The target is a transposase of the IS204/IS1001/IS1096/IS1165 family from Micrococcales. Its binding site combines a largely hydrophobic helix face, neighbouring loops and strands, and an extended C-terminal segment bearing a tryptophan.

Target sequence: MPDATRCAAARPRSAVYCDRCDLLVGLDGLRVAGVERRGDGVLVIDAESPPGPVGCPECGVVAESAGRKVLVLTDAPMGGTPVRVRWRKRRWRCRQDGCGVRSFTEQNPAVAAANKALTARAVAWAVAQMRRETWIVSD

Starting 63-residue minibinder: QLSPAARFVINLIKEDNKEGLLQIFQEQAGVKADDPKEFLASLSKKDIILSYRGKKLIKKLNQ

The two are predicted to dock like this:
């Protein structure tokens, strides 16, 4: 019987995903590979897109996988608990002669825009919360 | 006792997460800036709409 709590128990060659964690965490387009609580109480969520073929955005030919790069994002609190997302972003290389793209990195603006420190939902949560708490900007 | 938004913002300040602070205040004010450092430096002088308490908190924690 498969164990629904198998996320991040080991570091196998391929990640072990957790369907219930995916549902509870709700990061669109990403699978939860692990959940841990740091000694300071911060909840850390390991997330990634599963492996699979991807076409080069310029030429459309299936690109080579070039590993993953970890991006750490601050997410909205969960039940008052501070949250970090460690996103193992996929990277690719395009080897086609004449293609202007040599390499590219996974993008998912629903999770976070490029070069941002907060998840999109953390920003939305913070702004909504500030408005409810009357953090109204006025001169 | 701190409100949830105040606690979140103070944690960003404690972590020196300037980009995160910029994301929130740009979104709250509805202004997009290409240079986060220049935007943060201008907060006390701009017509950017921030709550009085938000401006006061940012000024206090900047120096």
């Amino acid at each position: 019987m498969p164990d629904a709590t198998r996320c991040a128990a080991a570091r196998p060659r391929s990640a072990v995903y957790c369907d219930r964690c995916d549902l509870l965490v709700g990061l669109d387009g990403l699978r939860v590979a692990g959940v841990e609580r740091r000694g300071d109480g911060v909840l850390v969520i390991d997330a990634e897109s599963p492996p699979g073929p991807v076409g080069c955005p310029e030429c459309g030919v299936v690109a080579e996988s070039a590993g993953r790069k970890v991006l750490v994002l601050t997410d909205a609190p969960m039940g008052g608990t501070p949250v970090r997302v460690r996103w193992r972003k996929r990277r690719w290389r395009c080897r086609q002669d004449g293609c202007g793209v040599r390499s590219f990195t996974e993008q998912n603006p629903a999770v976070a825009a490029a070069n941002k420190a907060l998840t999109a939902r953390a920003v939305a949560w913070a702004v909504a919360q500030m408005r409810r708490e009357t953090w109204i900007v006025s001169d | 006792q701190l409100s949830p938004a105040a606690r979140f913002v103070i944690n960003l300040i404690k972590e020196d997460n300037k980009e995160g602070l910029l994301q929130i205040f740009q979104e709250q004010a509805g202004v997009k800036a290409d240079d986060p450092k220049e935007f943060l430096a201008s907060l006390s002088k701009k017509d950017i709409i921030l709550s009085y308490r938000g401006k006061k908190l940012i000024k206090k924690l900047n120096q």

All structures and changes in binding described here come from computation, not experiment.

At the start, the binder's first helix lies against target W125, A126, Q129 and M130. Its second helix covers target L118, V123 and V127, and its strands reach target W135 and V137. Mutations are always in the binder, and every residue numbered above 63 belongs to the target. The starting design serves as the current lead until a variant improves on it.

Round 1 changes A to V at position 29, a second-helix site with no lasting target contact. Affinity is expected to stay about the same, and the mutation is dropped. The valine touches target I136, as do binder F25, Q28 and L50, but this extra contact seems to add little.

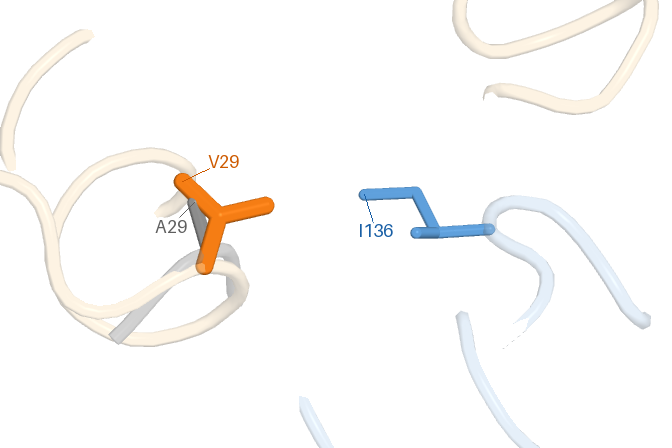
A to V at position 29 near target I136, with the old side chain gray, the new one orange and the target blue. The close-ups each come from a single predicted structure, whose polar contacts are dashed; the discussion ignores those that don't recur across predictions.

Round 2 combines N to D at position 17, E to G at 27, L to V at 50 and S to G at 51. Loop residue N17 grazes target T74, A117 and L118, E27 rests on V123 and V127, L50 on V137, and S51 on W135. The set is expected to reduce affinity sharply and is discarded. The variant cannot be placed reliably on the target. Glycines may loosen the helix and strand they enter, though no single mutation can be blamed.

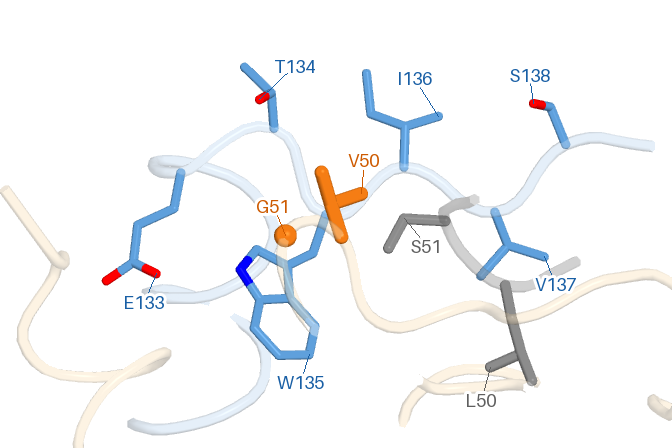
L to V at position 50 and S to G at 51, overlaid on the earlier pose beside target E133 through S138.

Round 3 changes F to A at position 8, whose ring projects from the first helix among target T74, P77, W125 and A126. A large loss of affinity is predicted, so F8 stays. No dependable binding arrangement emerges, probably because a methyl group leaves this hydrophobic hollow mostly empty.

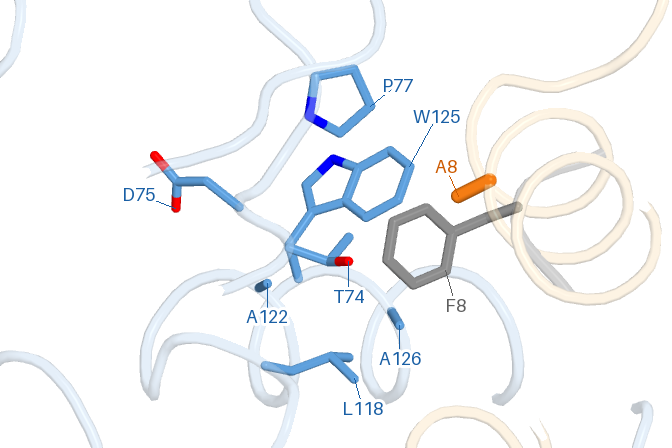
F to A at position 8 among target T74, P77, L118, W125 and A126.

Round 4 introduces E to V at position 19, Q to R at 28, L to Y at 43 and K to L at 60. In the second helix, E19 forms a salt bridge with target K116 and touches A117, while Q28 hydrogen-bonds to the W135 backbone. Strand residues L43 and K60 have no regular target partner. Together the mutations are expected to enhance affinity, and all four enter the current lead.

The binder shifts, bringing its L12 against target L118 while A5 and S51 lose some contacts. V19 lies against K116 and A117, and R28 reaches V127, M130 and V137. Y43 and L60 remain unengaged. The arginine's long nonpolar stem may compensate for placing a positive charge near target R131, but its contribution is not isolated.

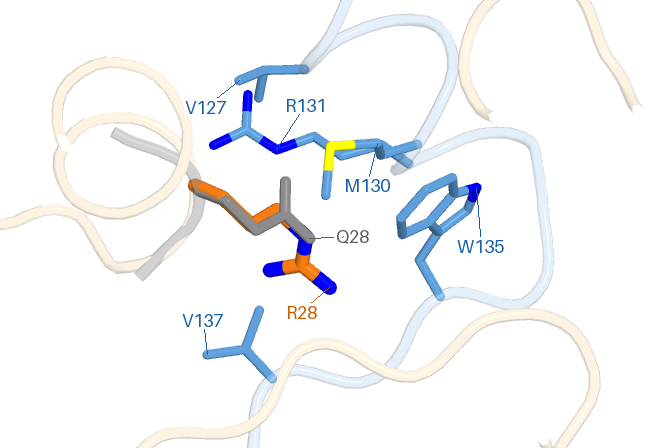
Q to R at position 28 with target V127, M130, R131, W135 and V137.

Round 5 swaps E to K at position 27, which lies over target V123 and V127. Predicted affinity hardly moves, and E27 is retained. Lysine touches the same valines, suggesting that the side chain's carbon stem matters more here than its charge.

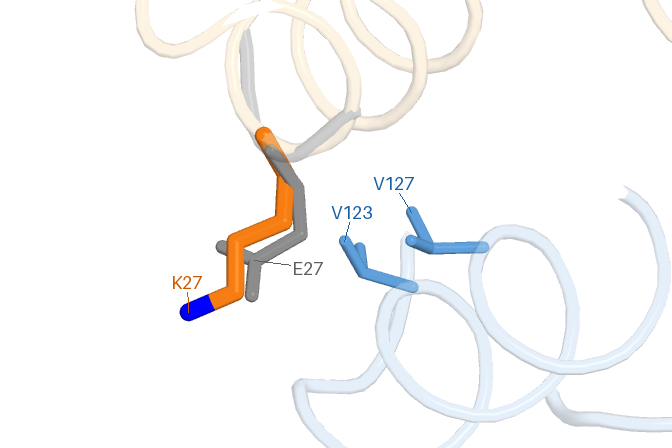
E to K at position 27 over target V123 and V127.

Round 6 changes S to E at position 51, in the second strand, whose backbone now hydrogen-bonds to that of target I136. This is expected to leave affinity much as it is, so the current lead stands. Glutamate keeps the bond, which needs no particular side chain, and also leans on I136 without evident benefit.

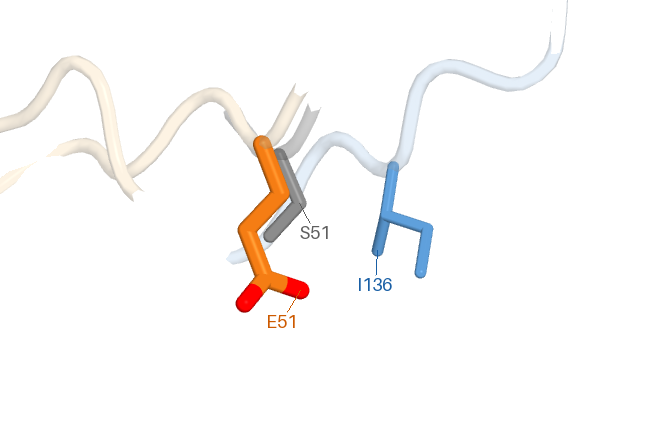
S to E at position 51 beside target I136.

Round 7 changes L to S at position 40, a first-strand residue with no persistent target contact. The mutation is expected to enhance affinity greatly and joins the current lead. Serine also stays clear of the target, but the binder repositions: S3 regains contact with target E133, and A5 recovers its contact with M130 and its backbone hydrogen bond to E133. Contacts at position 40 cannot explain the gain, which may arise indirectly from how the binder folds or sits.

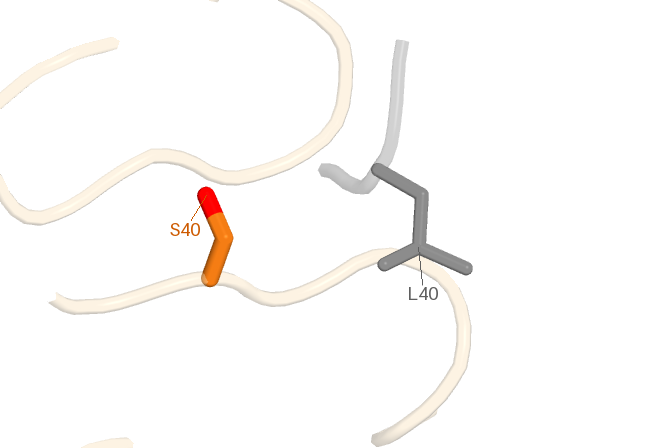
L to S at position 40, with the old binder overlaid on the new pose and no target residue near enough to draw.

Round 8 combines V to Q at position 9, E to D at 27, K to A at 56 and L to F at 57. In the helices, V9 meets target W135 and E27 meets V123 and V127. In the third strand, K56 shares a backbone hydrogen bond with S138, and L57 touches V137. Predicted affinity falls steeply, and none is kept. Q9 still reaches W135, but the shorter D27 loses both valines, and A56 and F57 only brush their partners. Binder S3 and A5 also release E133. Any of these changes could contribute.

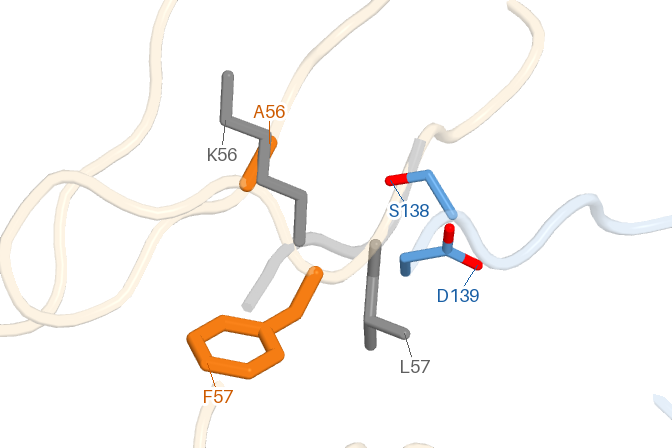
L to F at position 57 and K to A at 56 near target S138 and D139, with the old binder overlaid on the new pose.

Round 9 changes K to I at position 55, where the third strand forms a salt bridge with target D139. Little change in affinity is expected, and the lysine stays. Isoleucine merely skims V137, S138 and D139. The bridge may be worth little, as is common near solvent, or a new hydrogen bond from binder R28 to the W135 backbone may offset its loss.

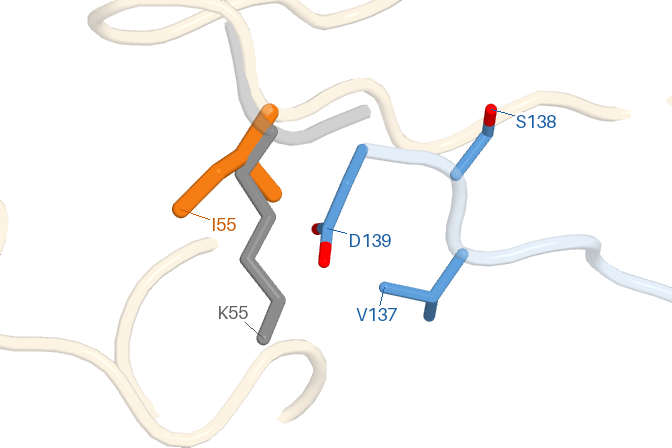
K to I at position 55 beside target V137, S138 and D139.

Round 10 brings together E to K at position 27, S to D at 44, I to V at 49 and L to R at 60. E27 covers target V123 and V127, L60 now touches I136, and strand residues S44 and I49 make no sustained contact. The combination is predicted to be roughly neutral for affinity and is set aside. K27 preserves the valine contacts, D44 and V49 remain unengaged, and R60 only grazes I136, suggesting that close contact there is dispensable.

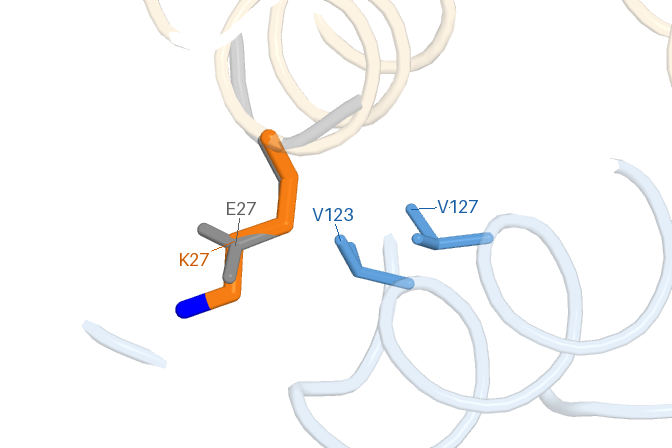
E to K at position 27 alongside target V123 and V127.

Round 11 makes V to Q at position 9 alone, replacing the valine against target W135. It is expected to reduce affinity substantially, so V9 remains. Glutamine turns to M130, while binder S3 and A5 lose their hold on E133. A longer, polar side chain probably fits this nonpolar spot poorly, and it could by itself account for the decline in round 8.

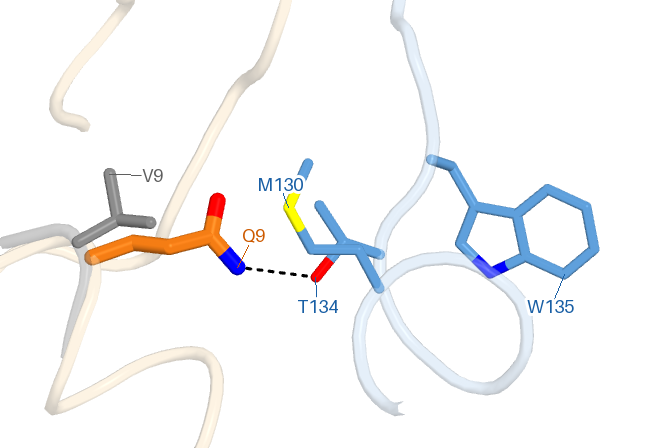
V to Q at position 9 near target M130, T134 and W135.

Round 12 changes E to V at position 27, again over target V123 and V127. Computed affinity is essentially unchanged, as is the current lead. Valine keeps both contacts, so this patch appears to accept acidic, basic and nonpolar residues that can reach it.

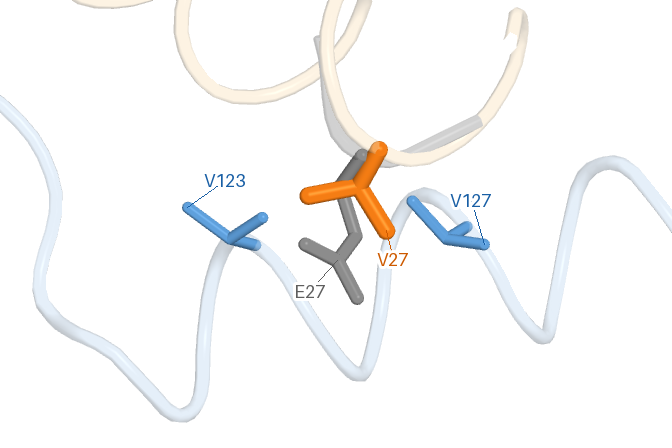
E to V at position 27 facing target V123 and V127.

Round 13 changes L to P at position 12, where the first helix touches target L118. A severe drop in affinity is expected, and the leucine is kept. The modelled complex no longer has a trustworthy arrangement. Proline lacks the backbone NH needed for helical hydrogen bonding, so it probably distorts the helix as well as removing a hydrophobic contact.

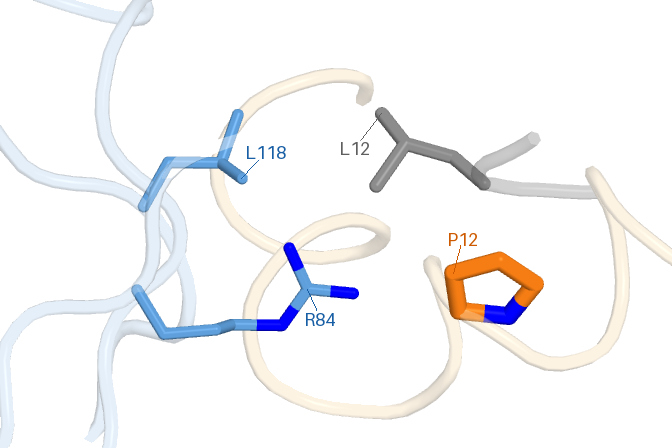
L to P at position 12, overlaid on the earlier pose near target R84 and L118.

Round 14 applies P to M at position 4, A to F at 5, V to Q at 19 and K to E at 55. Early in the first helix, P4 touches target W125, and A5 nestles among Q129, M130 and W135 with its backbone bonded to E133. V19 meets K116 and A117, and K55 pairs with D139. The group is expected to reduce affinity and is not adopted.

M4 extends to P77 and G80, and F5 to W125 and A126, but the backbone bond to E133 disappears. Binder F8 loses A126, L12 loses L118, and Q19 loses K116, while E55 gives up the salt bridge. Added bulk may displace the first helix, although the four effects cannot be separated.

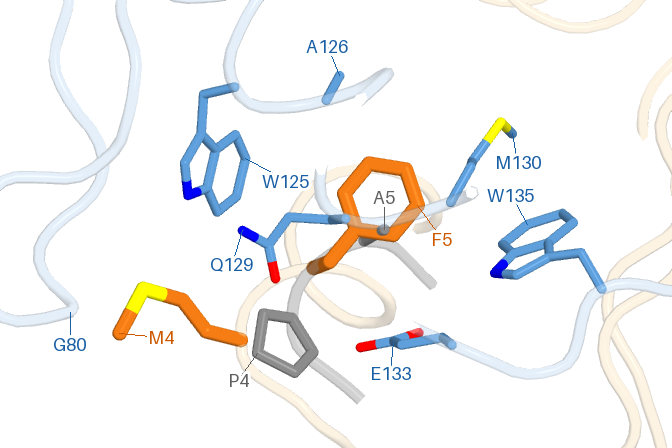
A to F at position 5 and P to M at 4 among target G80, W125, Q129, M130, E133 and W135.

Round 15 changes L to G at position 57, removing the third-strand side chain that lies on target V137. Affinity is predicted to hold about level, and the current lead is retained. Glycine makes only slight contact with W135 and I136, but binder R28 picks up V137 and bonds to the W135 backbone, perhaps compensating.

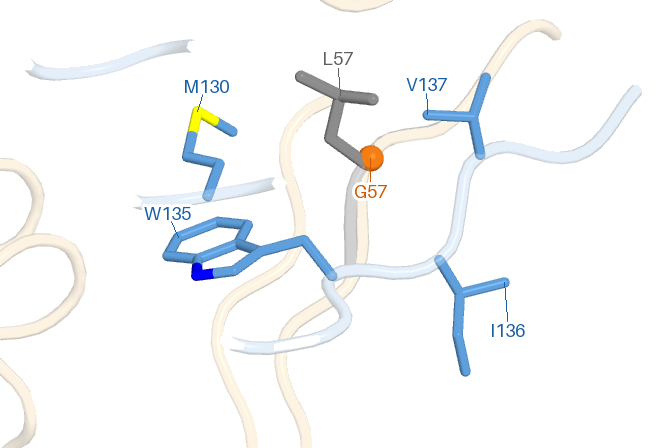
L to G at position 57 near target M130, W135, I136 and V137.

Round 16 changes A to Y at position 5, the residue tucked against target Q129, M130 and W135. This is expected to reduce affinity strongly, so A5 stays. Tyrosine spreads onto W125 and A126, but the backbone bond to E133 is lost, as are contacts from binder S3 to E133, P4 to W125 and F8 to A126. A new salt bridge from binder K59 to E133 does not make up the difference. As with phenylalanine, the ring probably wedges the helix out of its seat.

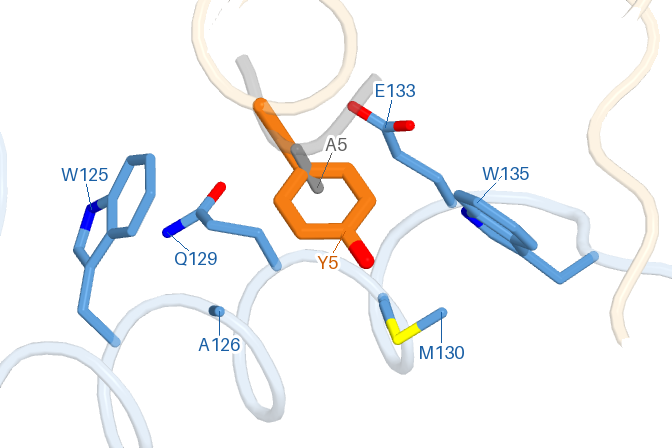
A to Y at position 5 among target W125, A126, Q129, M130, E133 and W135.

The best design overall comes from round 7. It carries E to V at position 19, Q to R at 28, L to S at 40, L to Y at 43 and K to L at 60. Its interface is modelled with confidence, and its predicted affinity is far above that of the start.

Final sequence: QLSPAARFVINLIKEDNKVGLLQIFQERAGVKADDPKEFSASYSKKDIILSYRGKKLIKLLNQ

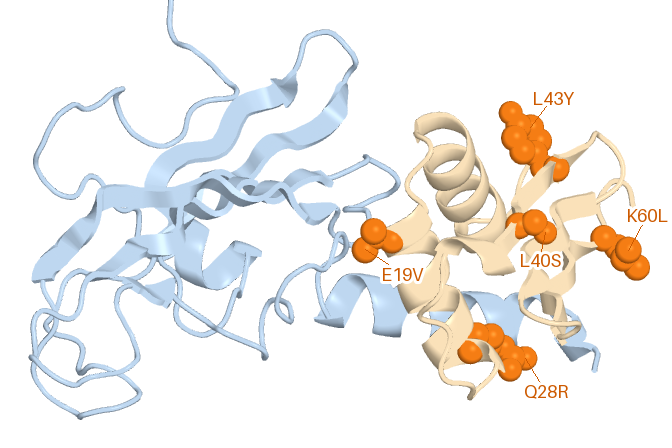
The final complex, with the target pale blue, the binder pale orange and side chains that differ from the start as orange spheres.

For this target, the predictions favor a closely seated first helix: small A5 against target Q129, M130 and W135, aromatic F8 in the hollow beside W125, nonpolar V9 against W135, and helix-compatible L12 against L118. In the best model, the second helix covers L118 through M130 using Q23, I24, E27 and R28, and the third strand pairs its backbone with target I136 and S138. Serine is preferred to leucine at position 40, despite lying outside the interface.

Position 27 accepts glutamate, lysine or valine, and the side chains at 29, 51, 55 and 57 each tolerate the single mutation tried. The predictions argue against aromatic bulk at 5, loss of the ring at 8, glutamine at 9 and proline at 12. Added contact appears to be a poor trade when it unseats the first helix.